# Nanobody replacements against an AMP-binding enzyme C-terminal domain

The target is an AMP-binding enzyme C-terminal domain-containing protein from Eubacteriales.

Target sequence: MSIDSTEIHSEVRELEEIISLIQGVSDVVVISVHQSSGDSLLRAFVETEENNGLNAQSIINYCLRKSTRKCAPVSVTFGKIPRTPSGKVARQVLLEQFAVS

Starting nanobody, numbered sequentially along the chain: QVQLVESGGGLVQAGGTLKLSCAASGSIDYINAMAWYRQAPGKQRELVASIRSSGTTDYADSVKGRFTISKDNAENTLYLRMNSLKPEDTAVYYCKALITIRGPSRPYWGQGTQVTVSS

All structures and changes in binding described here are computed predictions, not experimental observations.

## The CDR2 and CDR3 loops

What does S50K, in the binder's CDR2, do to the starting design?

Prediction: The variant scores far below it. Serine rests against L21 in a target helix, whereas the lysine variant cannot be placed reliably on the target. A long, charged side chain probably suits this hydrophobic spot poorly.

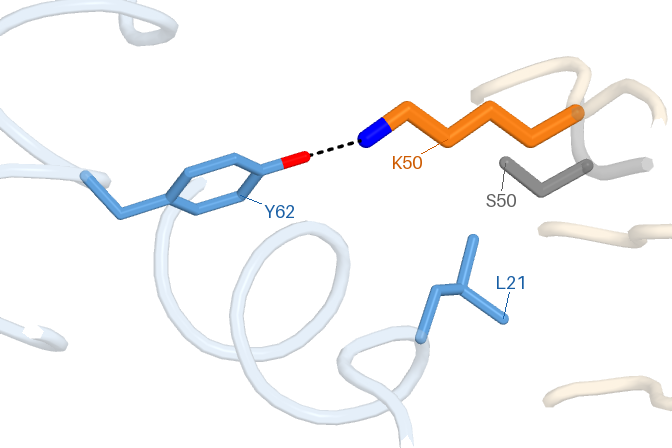
S50K beside target L21 and Y62, with the old side chain in gray, the new one in orange and target residues in blue. Here and below, any dashes link polar atoms that lie close in one sampled model; only those that persist from model to model count as bonds in the text.

How does P107T, in CDR3, compare with the starting design?

Prediction: The two rank about level, and proline stays. Proline lies against D27 on a target strand, while threonine lies against neighbouring S26. One compact side chain seems able to stand in for the other.

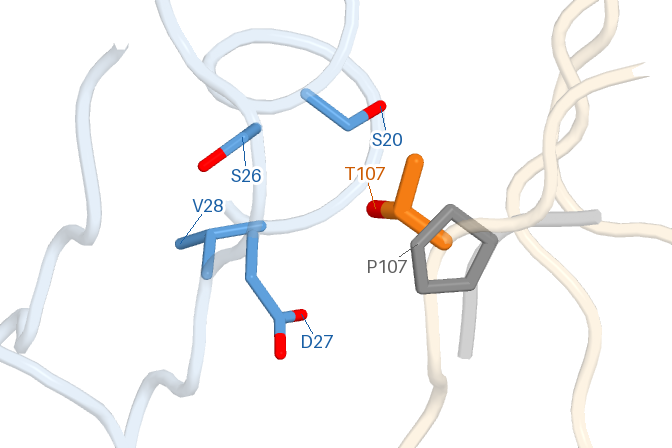
P107T with target S20, S26, D27 and V28.

What follows from S53R in CDR2?

Prediction: This is a predicted loss. Serine hydrogen-bonds to target E17 through both its backbone and its side chain. Arginine gives up those bonds and brings its positive charge near target R13. A new backbone hydrogen bond from binder R45 to target Q23 apparently does not compensate.

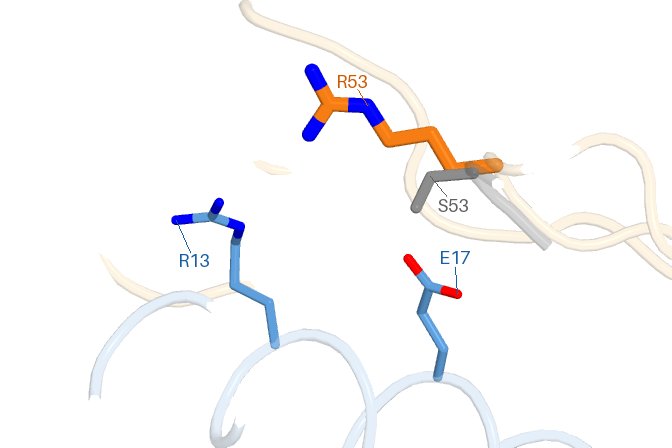
S53R with target R13 and E17.

Where does R102I, in CDR3, rank?

Prediction: It ranks lower than the starting design. Arginine only grazes target K88, yet the isoleucine variant has no dependable modelled position on the target. So faint an original contact does not explain the loss.

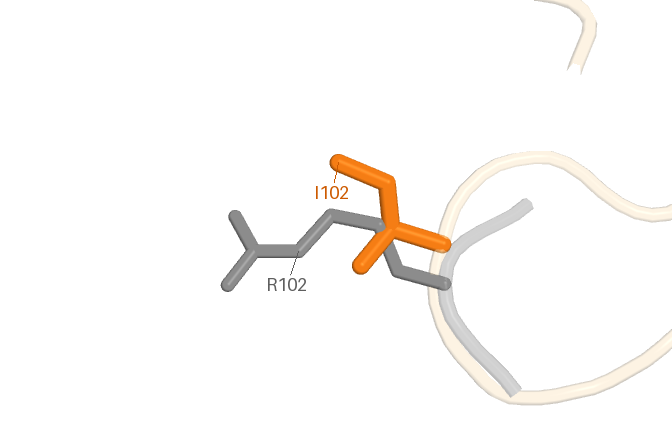
R102I laid onto the earlier design's pose, with no target residue close enough to be drawn.

How does the binder fare with P107D in CDR3?

Prediction: It comes out behind in the prediction. Proline touches target D27, and with aspartate the binding arrangement becomes uncertain. Repulsion between the two acidic side chains is a plausible cause.

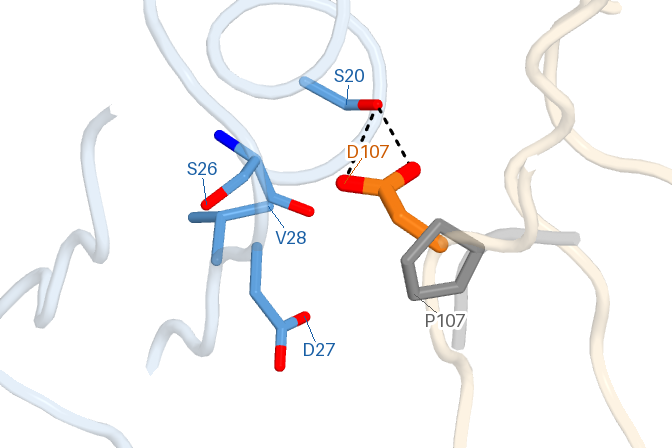
P107D with target S20, S26, D27 and V28.

What is the effect of L98D, also in CDR3?

Prediction: The variant is far inferior by the score. Leucine lies along E16, E17 and S20 of the target helix, while aspartate yields no trustworthy model of the complex. It probably sacrifices that packing and adds negative charge to an already acidic surface.

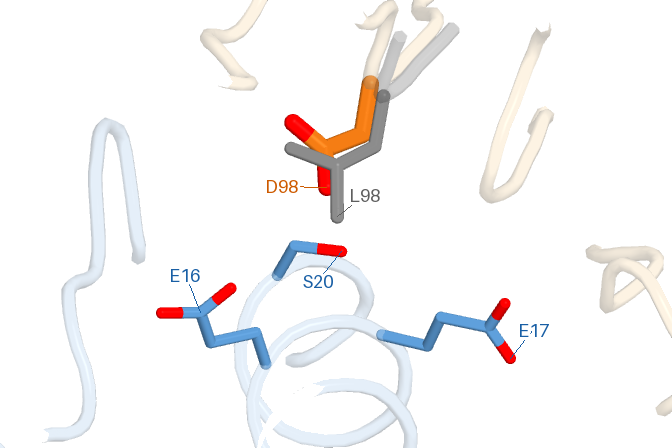
L98D with target E16, E17 and S20.

## The CDR1 and CDR2 loops

What happens with Y30Q in CDR1?

Prediction: The score is essentially unchanged, and tyrosine is kept. Its ring only brushes target R13 and E17, and glutamine makes no lasting contact. This position at the edge of the interface appears to contribute little.

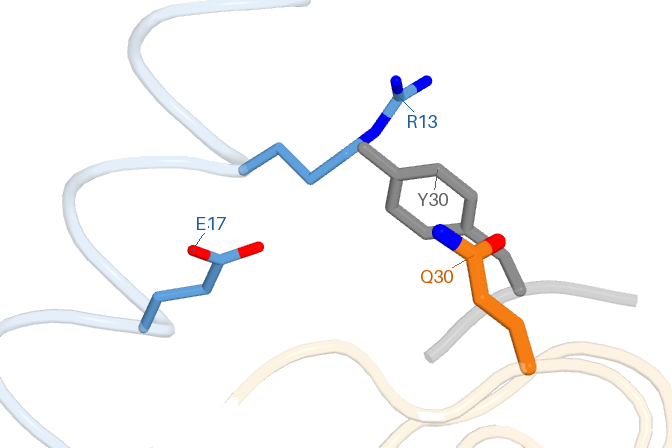
Y30Q with target R13 and E17.

How does S53A, in CDR2, measure up?

Prediction: It scores below the starting design. Serine's hydrogen bonds to target E17 give way to a faint touch from alanine. Binder R52 also loses contact with target I18, and binder P104 with target K88. Since arginine and alanine both forfeit the E17 bonds and both rank lower, serine's hydroxyl probably helps anchor this loop.

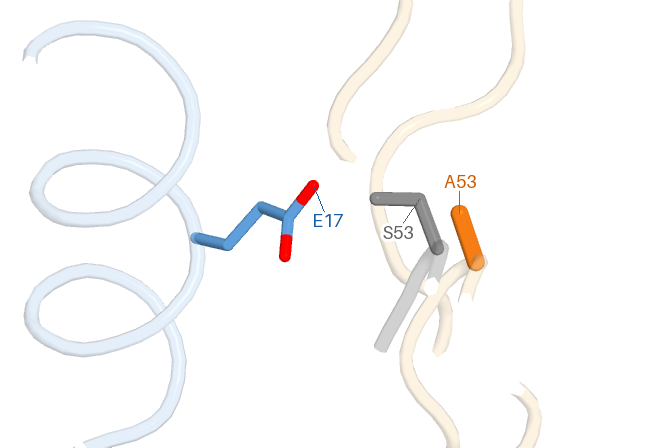
S53A with target E17.

## The CDR3 loop

What does P104T do to the ranking?

Prediction: It brings a large predicted gain and becomes the running best. Proline leans on K88 in a target loop, whereas threonine leans on adjacent G87, and binder S105 loses its hydrogen bond to target E16. These contacts do not account for the gain. One possibility is that removing proline's rigid ring lets CDR3 settle more comfortably.

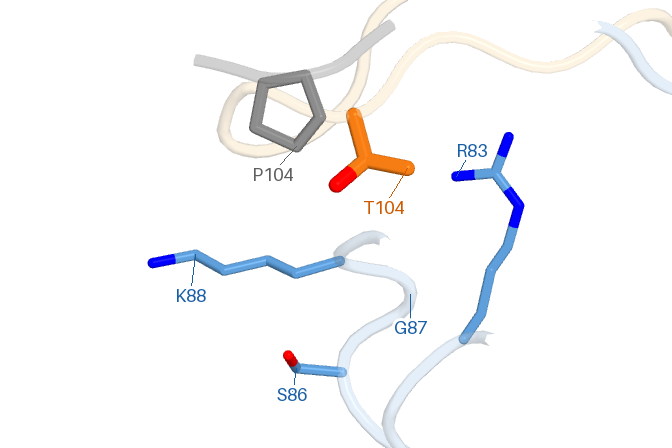
P104T with target R83, S86, G87 and K88.

With T104 in place, how does P107H compare?

Prediction: It ranks far lower than the running best. Histidine keeps proline's contact with target D27, reaches target S20 and hydrogen-bonds to the backbone of target S26. Binder R106 also moves away from the like charge of target R83. The contacts look favourable and leave the loss unexplained, though a bulky polar ring may be costly to accommodate here.

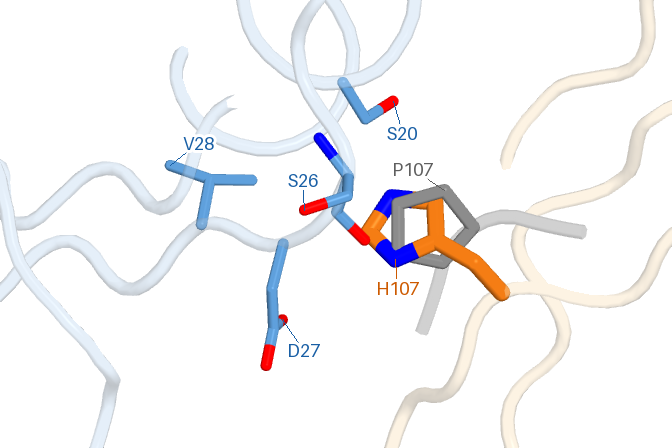
P107H with target S20, S26, D27 and V28.

What comes of L98R in the design carrying T104?

Prediction: The variant comes out ahead in the prediction and is the new running best, with L98R/P104T. In the previous best, leucine touches target E17 and S20. Arginine instead runs along target E16, forms salt bridges with E16 and D27, and hydrogen-bonds to the backbone of V28. Pairing with this acidic patch probably outweighs the nearby positive charge of target R83.

Other contacts shift too. Binder R45 and L47 gain backbone hydrogen bonds to target Q23, and binder S50 regains contact with target L21. Binder Y37 loses its hold on L21 and Q23, and R45 no longer lies against Q23.

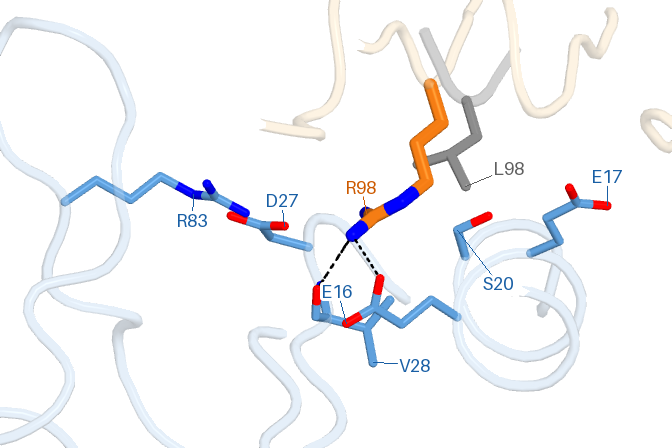
L98R with target E16, E17, S20, D27, V28 and R83.

How does P107S fare when added to L98R/P104T?

Prediction: It is inferior to the running best by the score. Proline sits against target D27, but serine only skims target S20 and S26. Backbone hydrogen bonds from binder L47 to target Q23 and from binder S105 to target R83 disappear, and binder R106 takes the place of R98 near R83's like charge. Serine may offer too little nonpolar surface for this site.

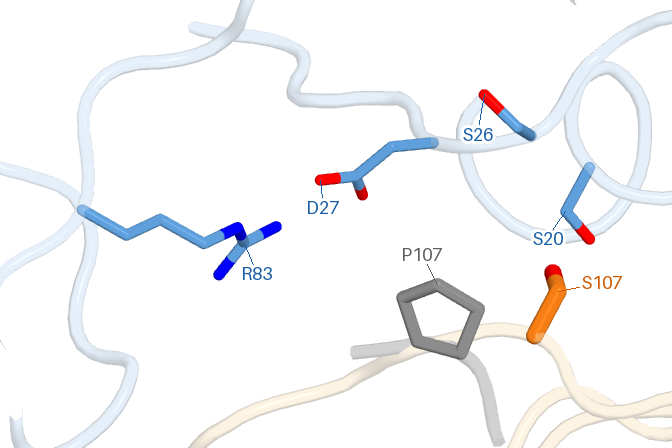
P107S with target S20, S26, D27 and R83.

What is the result of T104A?

Prediction: The variant ranks roughly even with the running best, so threonine remains. In this background, both threonine and alanine touch target G87 and K88. Threonine's hydroxyl therefore seems dispensable, which suggests that the earlier gain came mainly from replacing proline.

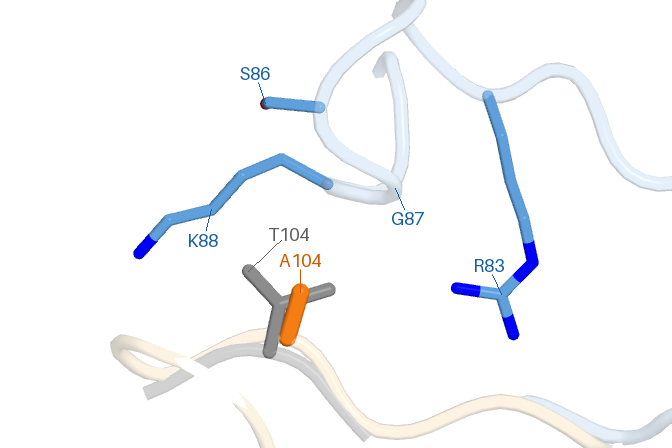
T104A with target R83, S86, G87 and K88.

Where does R98H place the design?

Prediction: It scores far below the running best. Histidine touches only target S20, losing arginine's salt bridges to target E16 and D27 and its bond to the V28 backbone. Binder N32 also parts from target E17. Salt bridges appear from binder R45 to target E49 and from binder R52 to target E17, but they do not rescue the variant. Histidine, shorter and mostly uncharged, seems a poor partner for the acidic patch.

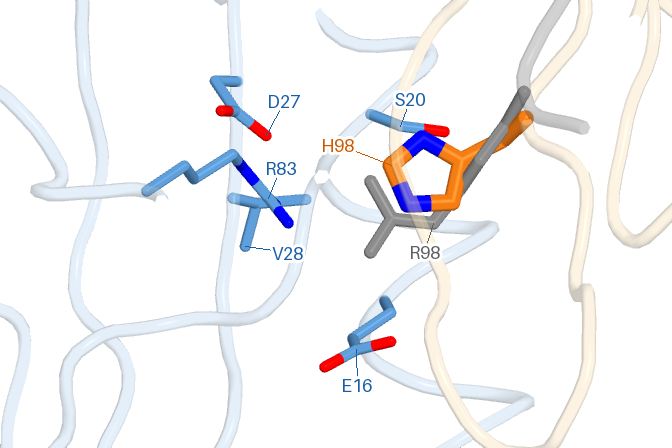
R98H with target E16, S20, D27, V28 and R83.

How does R98F compare with the same running best?

Prediction: The result is a large predicted loss. Phenylalanine spreads across target E16, E17, S20 and V28, but its ring cannot form arginine's salt bridges or hydrogen bond. Elsewhere, binder Y37 bonds to the backbone of target L21, binder R45 pairs with target E49, and binder R106 approaches the like charge of target R83. Broad contact apparently cannot substitute for charge pairing here.

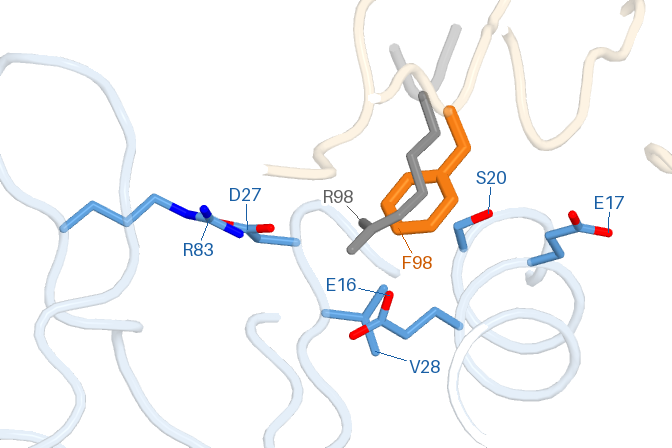
R98F with target E16, E17, S20, D27, V28 and R83.

What does P107L do when added to L98R/P104T?

Prediction: It ranks higher and becomes the running best. Leucine exchanges proline's contact with target D27 for contacts with target S20, V25 and S26. Its branched, nonpolar side chain probably fills the space between helix and strand better than the polar alternatives.

Binder Y37 again touches target Q23 and bonds to the backbone of target L21, while binder R45 now bonds to Q23 through its side chain. Binder L47 loses its bond to Q23, and binder S50 its contact with L21.

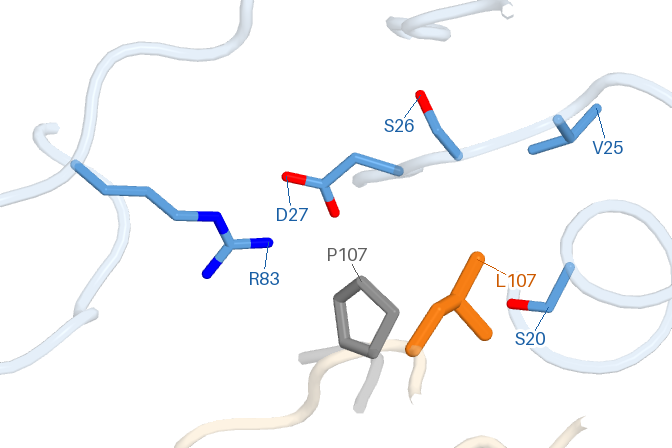
P107L with target S20, V25, S26, D27 and R83.

## What the target wants from a binder

The best design overall carries L98R/P104T/P107L. It scores far above the starting design, and its interface is modelled with confidence.

Final sequence: QVQLVESGGGLVQAGGTLKLSCAASGSIDYINAMAWYRQAPGKQRELVASIRSSGTTDYADSVKGRFTISKDNAENTLYLRMNSLKPEDTAVYYCKARITIRGTSRLYWGQGTQVTVSS

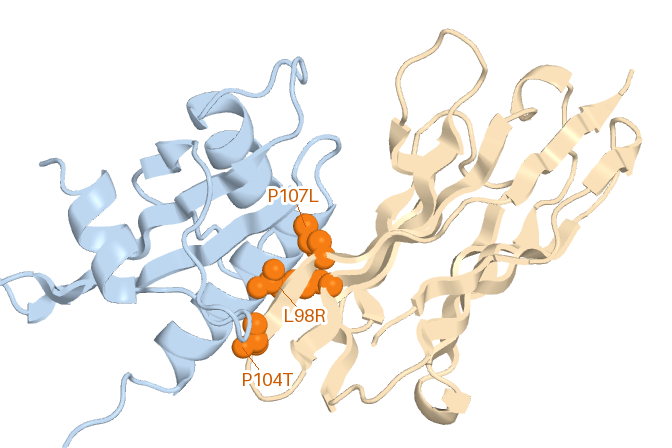
The final complex, with the target in pale blue, the binder in pale orange and the side chains that differ from the start as orange spheres.

The predictions favor three features in the binder's CDR3. Position 98 does best with a long, positively charged arginine, which in the final model forms a salt bridge with target E16 and a hydrogen bond with target S20. Position 104 does better with threonine than with proline, and alanine serves about as well. Position 107 prefers nonpolar leucine against target S20, V25 and S26.

In CDR2, the predictions favor keeping serine at 53 for its hydrogen bonds to target E17, and serine over lysine at 50. CDR1 position 30 accepts either tyrosine or glutamine.

Several positions that are never varied also carry the modelled interface. Binder N32 and A33 lie against the target helix at E17, and binder R52 and D58 form salt bridges with target E14 and K66, respectively. Binder K96 bonds to the target backbone at S20 and V25. In the framework, Y37 and R45 hold target Q23, and R45 also pairs with target E49.

The predictions argue against acidic side chains at binder positions 98 and 107, histidine or phenylalanine at 98, histidine or serine at 107, arginine or alanine at 53, and isoleucine at 102. Added contacts alone are no guide, since the favored side chains appear to match both the charge and the shape of the target surface they meet.